# Designing a minibinder for Listeria Antigen B

Target, Antigen B from Listeria: MKSLSFMRVLEAVRTMLQEKGGLDISIVMRDQVEMPTTMIEMIDQEEEESQTAWKEKYRFAIHHYTNETDLAGVEKIDTLIQTGFTLPEGYKLIAVRHYGKQNLVKENTLIHAKTSFEVSICRELKVKI

Starting binder: NEIISKINFTIRQIIPTIRQIVFYEEKIKDEEDKEDRKGYIELLGQHKKALTKLLEKLIKQLQ

A model of the two together, with the target as the first chain:
């Protein structure tokens, strides 16, 4: 069983956000997008091998762009991601945590918030006794 | 002012788009699974198209 690709991990996150929160989160910035808008950015992927398991860490950022000072939308996404999400058969979500500090920039009416996450996923071992 | 905010919004979209292009190019080199690699190639193309449009938008905003 191979490691889960980052693309498939983000597909699972997006599916959960749509199902639990009714949110349609963009992976690609569009030229016609208006505020408020949200984008997912892949940061990196790290493999850890142990005696009994293969674990991978996937780090991604949520970019939120808005003219509103109320960041309830960011908090909703943060809360939902931390509830976890369904993975394909053979993979188990071990942990979800914040990665680094939330970055918030205010420029005139523009607010740009960046919150980063690290998810840890293992492959379920068939050979483990 | 409003035009400055629009320019800043465009710039702040360009930066992560460039980082994603770099990330996908590296993933394509390392990905051995044909279906997953095809997915990264498609995302790379989408981000390159988005970058082109964002750059065109920025140029118009600076005129």
């Amino acid at each position: 069983m191979k490691s889960l690709s980052f693309m498939r991990v983000l597909e699972a996150v997006r599916t959960m956000l749509q199902e639990k929160g009714g949110l349609d989160i963009s992976i690609v910035m569009r030229d016609q997008v208006e505020m408020p808008t949200t984008m997912i950015e892949m940061i990196d992927q790290e493999e850890e091998e142990s005696q009994t398991a293969w674990k991978e860490k996937y780090r991604f950022a949520i970019h939120h762009y808005t003219n509103e000072t109320d960041l309830a939308g960011v908090e909703k996404i943060d809360t939902l991601i931390q509830t976890g999400f369904t993975l394909p058969e053979g993979y188990k979500l071990i942990a979800v945590r914040h990665y680094g500090k939330q970055n918030l920039v205010k420029e005139n009416t523009l607010i740009h918030a960046k919150t980063s996450f690290e998810v840890s996923i293992c492959r379920e071992l068939k050979v483990k006794i | 002012n409003e035009i400055i905010s629009k320019i800043n919004f465009t710039i702040r979209q360009i930066i992560p788009t460039i980082r994603q292009i770099v990330f996908y190019e590296e993933k394509i080199k390392d990905e051995e699974d044909k279906e997953d690699r095809k997915g990264y190639i498609e995302l790379l193309g989408q981000h390159k198209k988005a970058l082109t449009k964002l750059l065109e938008k920025l140029i118009k905003q600076l005129q």

All structures and binding outcomes here are computed predictions, not measurements.

## The binder's loop and the middle of helix 1

In the starting binder, our baseline, loop residue D33 forms a salt bridge with target K2. Before I order D33→F, does it hurt binding?

Prediction: No, it is essentially neutral, so the baseline stays. F33 rests against target Q45, while binder E35 pairs with target K2, possibly covering the loss.

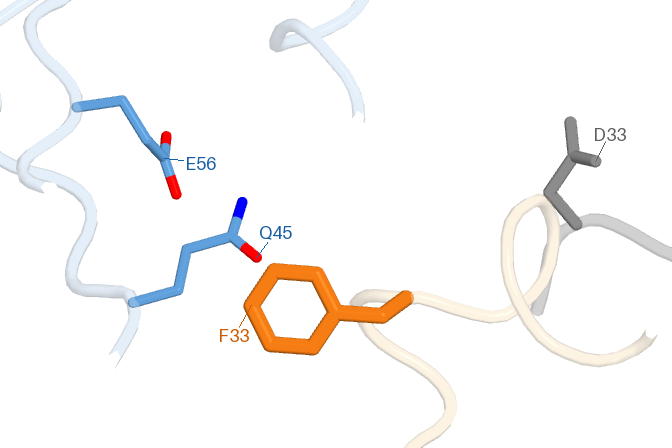
D33→F near target Q45 and E56, with the old binder overlaid on the new pose, the old side chain gray, the new one orange and target residues blue. Dashes in these pictures mark polar contacts in a single prediction; the description keeps to bonds found in a majority of the models.

Q20, in helix 1, touches target E41 and M42 and hydrogen-bonds to the M42 backbone. Tighter or looser binding after Q20→K?

Prediction: Much looser. No reliable bound arrangement emerges, so there are no new contacts to interpret. The site may depend on glutamine's particular shape and neutral amide.

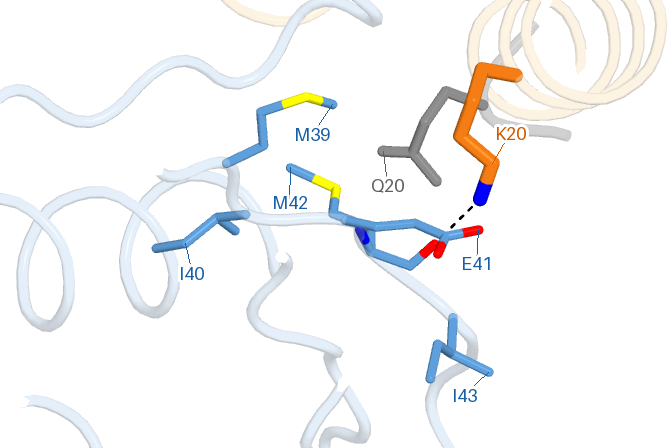
Q20→K beside target M39, E41 and M42.

P16, a turn earlier, sits against target M39 and H63. Could you tell me whether P16→K improves or spoils binding?

Prediction: It tends to spoil it. K16 reaches target M29, E41 and H63 and hydrogen-bonds to Y65, but binder R12 loses its backbone bond to that tyrosine. The longer side chain probably disturbs how the helix sits.

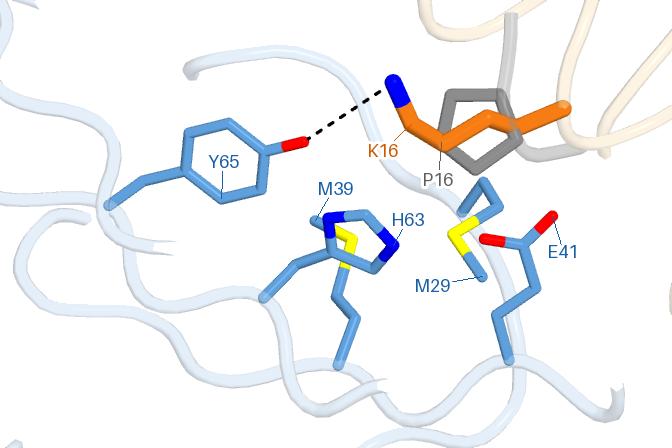
P16→K among target M29, M39, E41, H63 and Y65.

## Target V28 and the surface facing helix 1

Q46, in helix 2, leans on target V28. Is Q46→A an improvement or a regression from the baseline?

Prediction: Neither; it performs on par and is not kept. Alanine still reaches target V28, suggesting that the amide adds little.

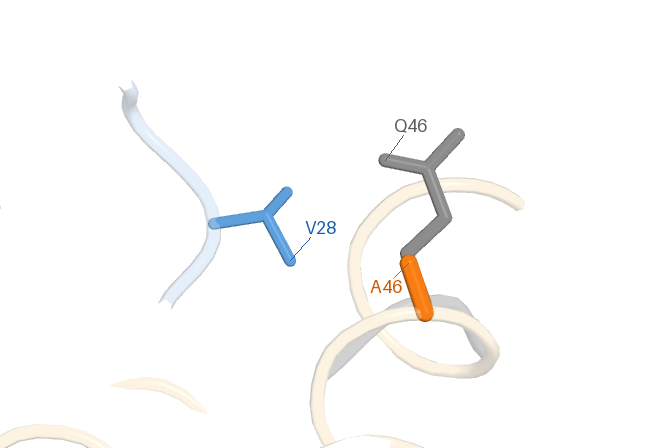
Q46→A beside target V28.

Binder Q20 lies against target E41 and bonds to the backbone of M42. Would Q20→R hurt binding?

Prediction: Yes, binding suffers. R20 touches target M39 and forms a salt bridge with E41, but the M42 bond disappears and binder N8 and F9 lose contacts. Charge pairing apparently cannot replace glutamine's fit.

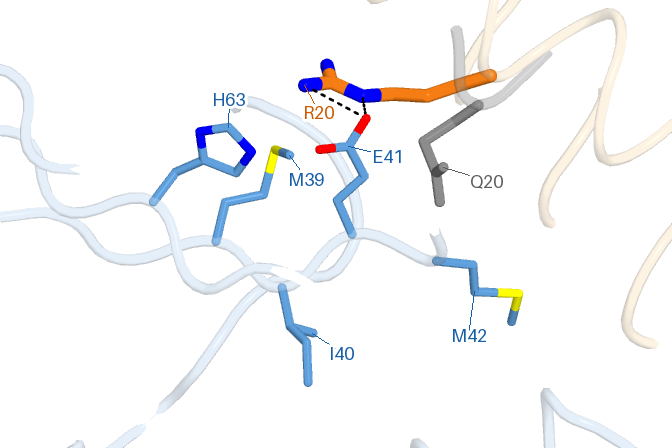
Q20→R with target M39, E41, M42 and H63.

R12, in helix 1, forms a salt bridge with target E107, hydrogen-bonds to H112 and touches V105, while its backbone bonds to Y65. Does R12→F tighten or loosen binding?

Prediction: It loosens it. F12 keeps the backbone bond and lies against target Y65, E107, L110 and H112. However, the side chain's polar bonds vanish, as does binder N8's bond to target E107. That polar network likely matters more than added nonpolar surface.

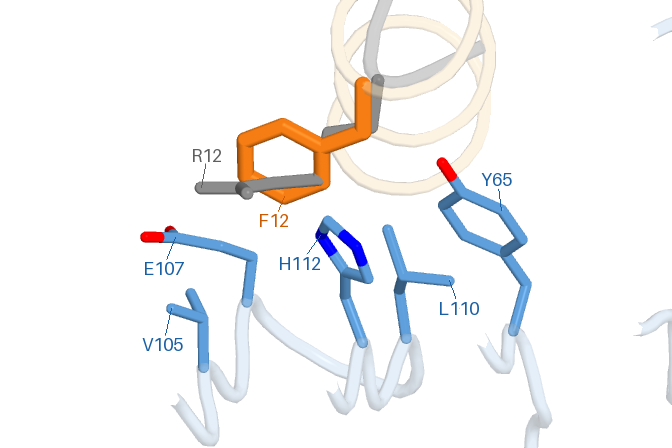
R12→F among target Y65, V105, E107, L110 and H112.

I4, early in helix 1, only grazes target N108. Does I4→D tend to improve or spoil binding?

Prediction: It seems to do neither, and I4 stays. Aspartate is just as marginal a contact, so the position probably lies outside the working interface.

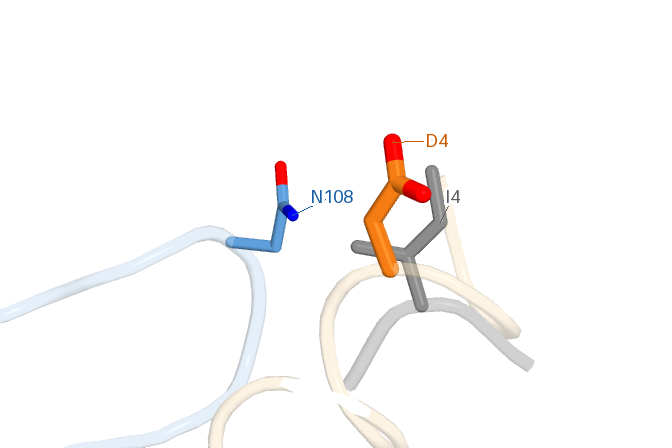
I4→D near target N108.

Q13, in helix 1, rests against target M29. Is Q13→N a step forward or back?

Prediction: A step back. N13 touches target Y65 instead. One carbon shorter, it probably cannot reach the target loop carrying M29.

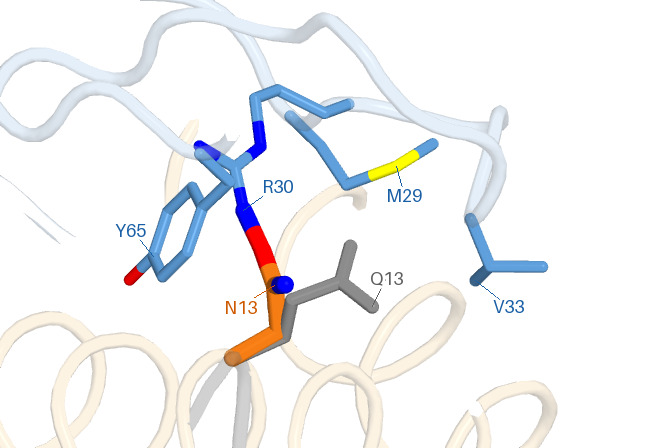
Q13→N with target M29, R30, V33 and Y65.

## Along helix 2

Binder H47 touches target I27 and V28 and hydrogen-bonds to the I27 backbone. Before H47→Q goes on the order sheet, does it harm binding?

Prediction: No, it changes little and is not adopted. Q47 keeps the contact with target V28 and bonds to the M29 backbone instead. One backbone partner on this loop seems as good as another.

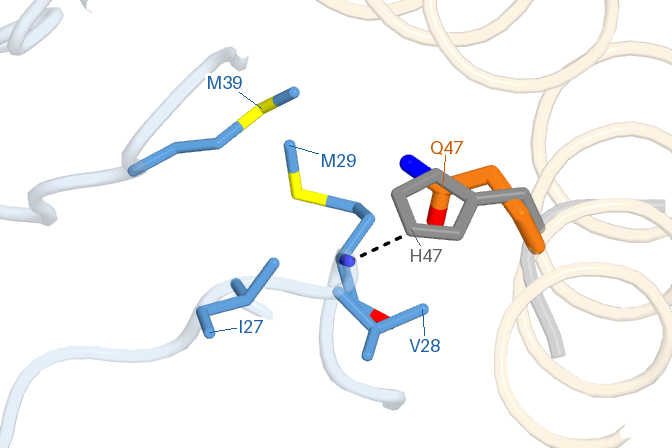
H47→Q beside target I27, V28 and M29.

Binder D36 forms salt bridges with target K2 and R8 and touches S5. Tighter or looser after D36→G?

Prediction: Neither, really, so D36 remains. Glycine makes no lasting target contact. The lost bridges may be worth little because water competes for exposed charges.

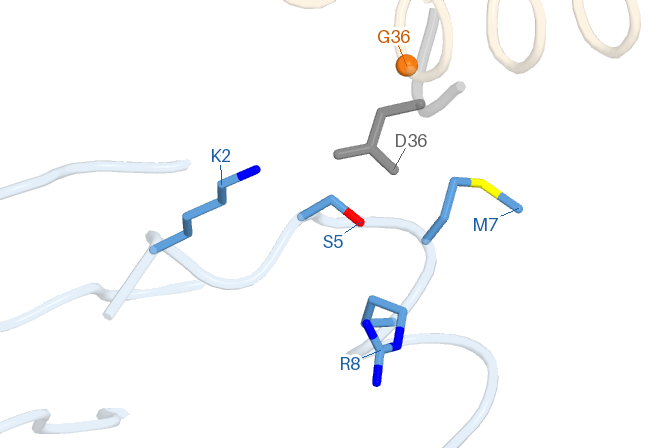
D36→G near target K2, S5, M7 and R8.

Binder G39 only brushes target M7. Could you say whether G39→N helps or hinders binding?

Prediction: It helps, and this design becomes the baseline. N39 has no persistent target contact, and binder D36 loses its hold on target S5 and R8, so contacts do not explain the gain. Replacing flexible glycine may steady the helix.

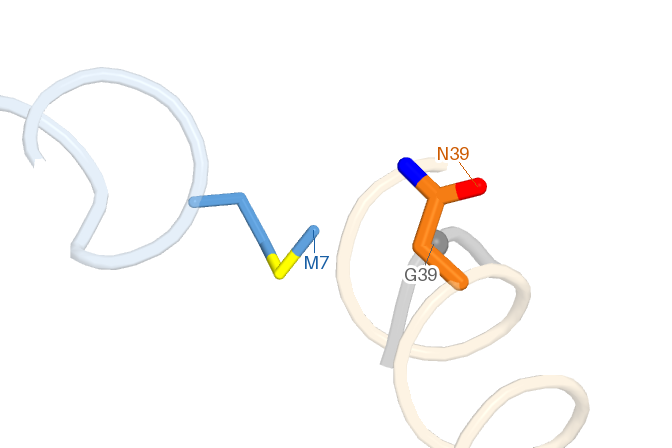
G39→N near target M7.

Binder N39 has no steady partner on the target. Is N39→F an improvement or a regression?

Prediction: Neither, so N39 stays. F39 settles against target M7 with no computed benefit. Perhaps having a side chain here matters more than which one.

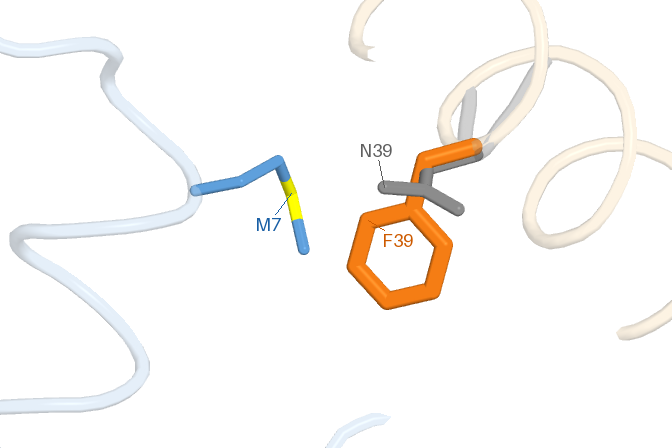
N39→F beside target M7.

## Contacts with the target's loops

Binder Q13 still rests on target M29. If I order Q13→R, will binding suffer?

Prediction: No, it actually improves, and this design, which also carries N39, becomes the baseline. R13 touches target M29 and Y65 and hydrogen-bonds to the backbone of R30 and D31. Binder L54 and K57 also meet target D31. Arginine's length and hydrogen-bond donors likely secure the loop, consistent with shorter asparagine faring worse.

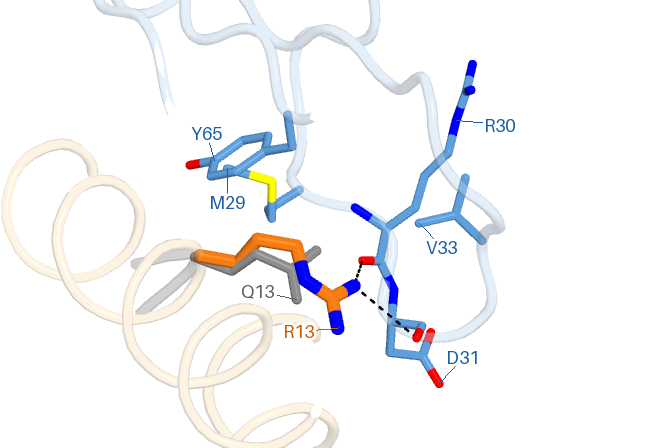
Q13→R with target M29, R30, D31 and Y65.

S5, in helix 1, hydrogen-bonds to the side chain and backbone of target T109. Does binding tighten or loosen with S5→A?

Prediction: Neither, and serine stays. A5 loses those bonds and merely skims target N108. Bonds at this edge probably gain little over bonds to water.

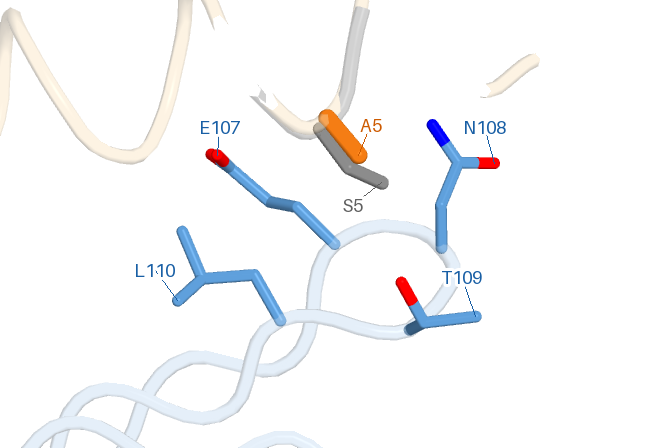
S5→A beside target N108 and T109.

Binder H47 bonds to the backbone of target I27 and touches V28. Is H47→I likely to improve or spoil binding?

Prediction: It tends to spoil it. I47 still meets target V28, but its side chain cannot hydrogen-bond. Since glutamine is tolerated, a polar link to this loop's backbone seems to be what counts.

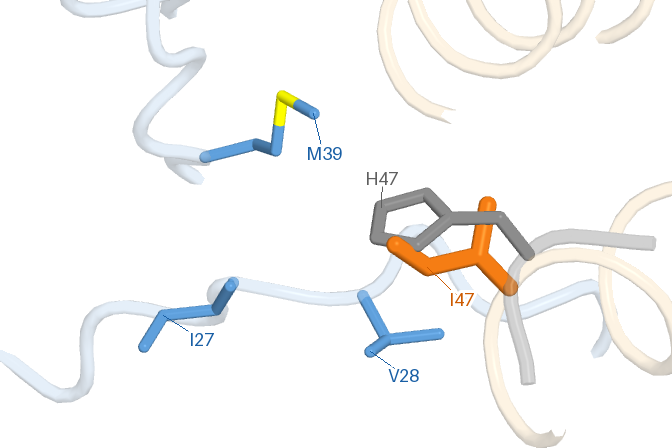
H47→I with target I27, V28 and M39.

## Around target E41 and K2

R19, in helix 1, forms a salt bridge with target E41 but lies near the like-charged K114. Is R19→N an advance or a setback?

Prediction: Neither; it matches the baseline and is not kept. N19 hydrogen-bonds to target E41. Relief from K114's repulsion may offset the lost bridge.

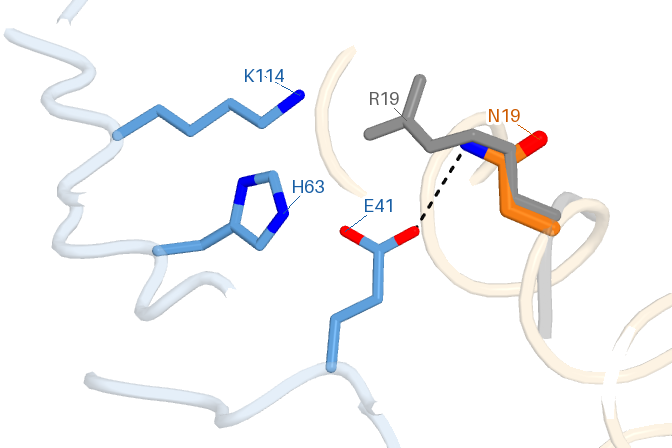
R19→N with target E41, H63 and K114.

Binder R19 again sits between target E41 and K114. Before I order R19→E, does it hurt binding?

Prediction: Yes, binding suffers. E19 puts a negative charge beside target E41, and binder N8 and K57 lose contacts. With neutral asparagine tolerated, repulsion is the likely cause.

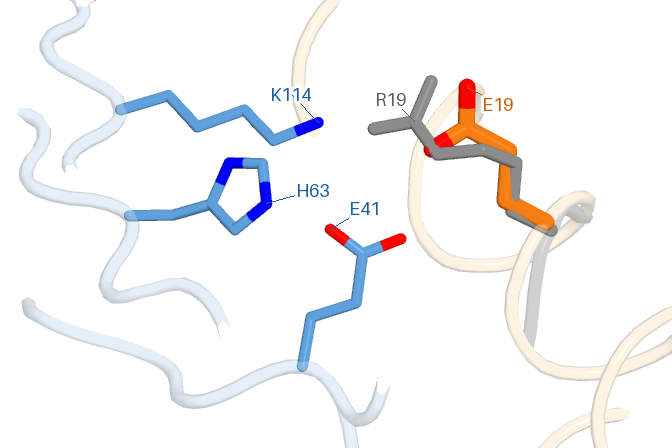
R19→E with target E41, H63 and K114.

Binder loop residue D33 pairs with target K2. Tighter or looser with D33→N?

Prediction: Neither, really, and the baseline stands. N33 holds no steady target contact. Together with the phenylalanine result, this suggests the bridge is dispensable.

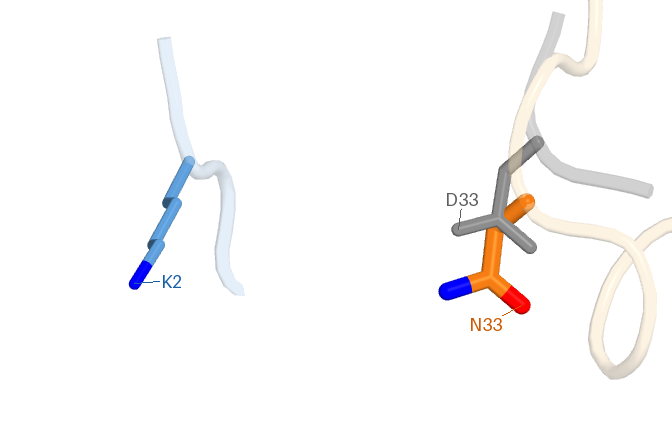
D33→N near target K2.

Binder Q20 touches target E41 and bonds to the M42 backbone. Could you tell me whether Q20→H improves or spoils binding?

Prediction: It spoils it badly. H20 keeps that bond and touches both residues, so its own contacts do not explain the drop. Binder S5 and F9 change partners, hinting that the rigid ring shifts helix 1.

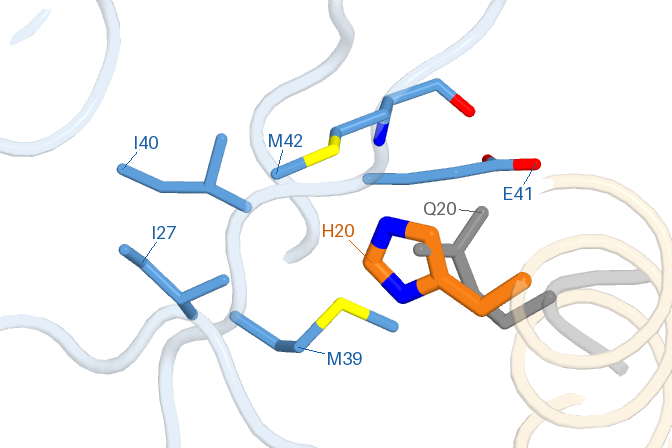
Q20→H beside target M39, E41 and M42.

## What the target wants from a binder

The best design carries G39→N and Q13→R. It is predicted to bind better than the starting binder, with a confidently modelled interface.

Final binder: NEIISKINFTIRRIIPTIRQIVFYEEKIKDEEDKEDRKNYIELLGQHKKALTKLLEKLIKQLQ

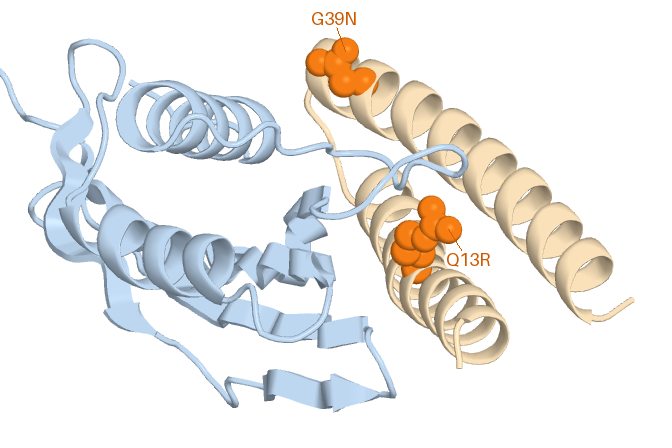
The final complex, with the target pale blue, the binder pale orange and the side chains that differ from the start as orange spheres.

The predictions favor an interface carried mainly by helix 1. Binder position 20 is the most sensitive tested, preferring glutamine against target E41 and M42. Position 12 favors arginine for target E107 and H112, and position 13 favors arginine's reach to the backbone of target R30 and D31. Position 16 does better with compact proline than with lysine. Binder F9, F23, Y24, Y40 and L43 supply nonpolar contacts in the model, though none is tested by replacement.

In helix 2, the predictions favor histidine or glutamine at 47, bonding to the backbone of the target's I27–M29 stretch, and asparagine or phenylalanine over glycine at 39. Binder positions 4, 5, 33, 36 and 46 tolerate the replacements tried.

The changes to avoid, by these predictions, are lysine, arginine or histidine at binder position 20, a shorter side chain at 13, lysine at 16, nonpolar replacements at 12 or 47, and a negative charge at 19, next to target E41.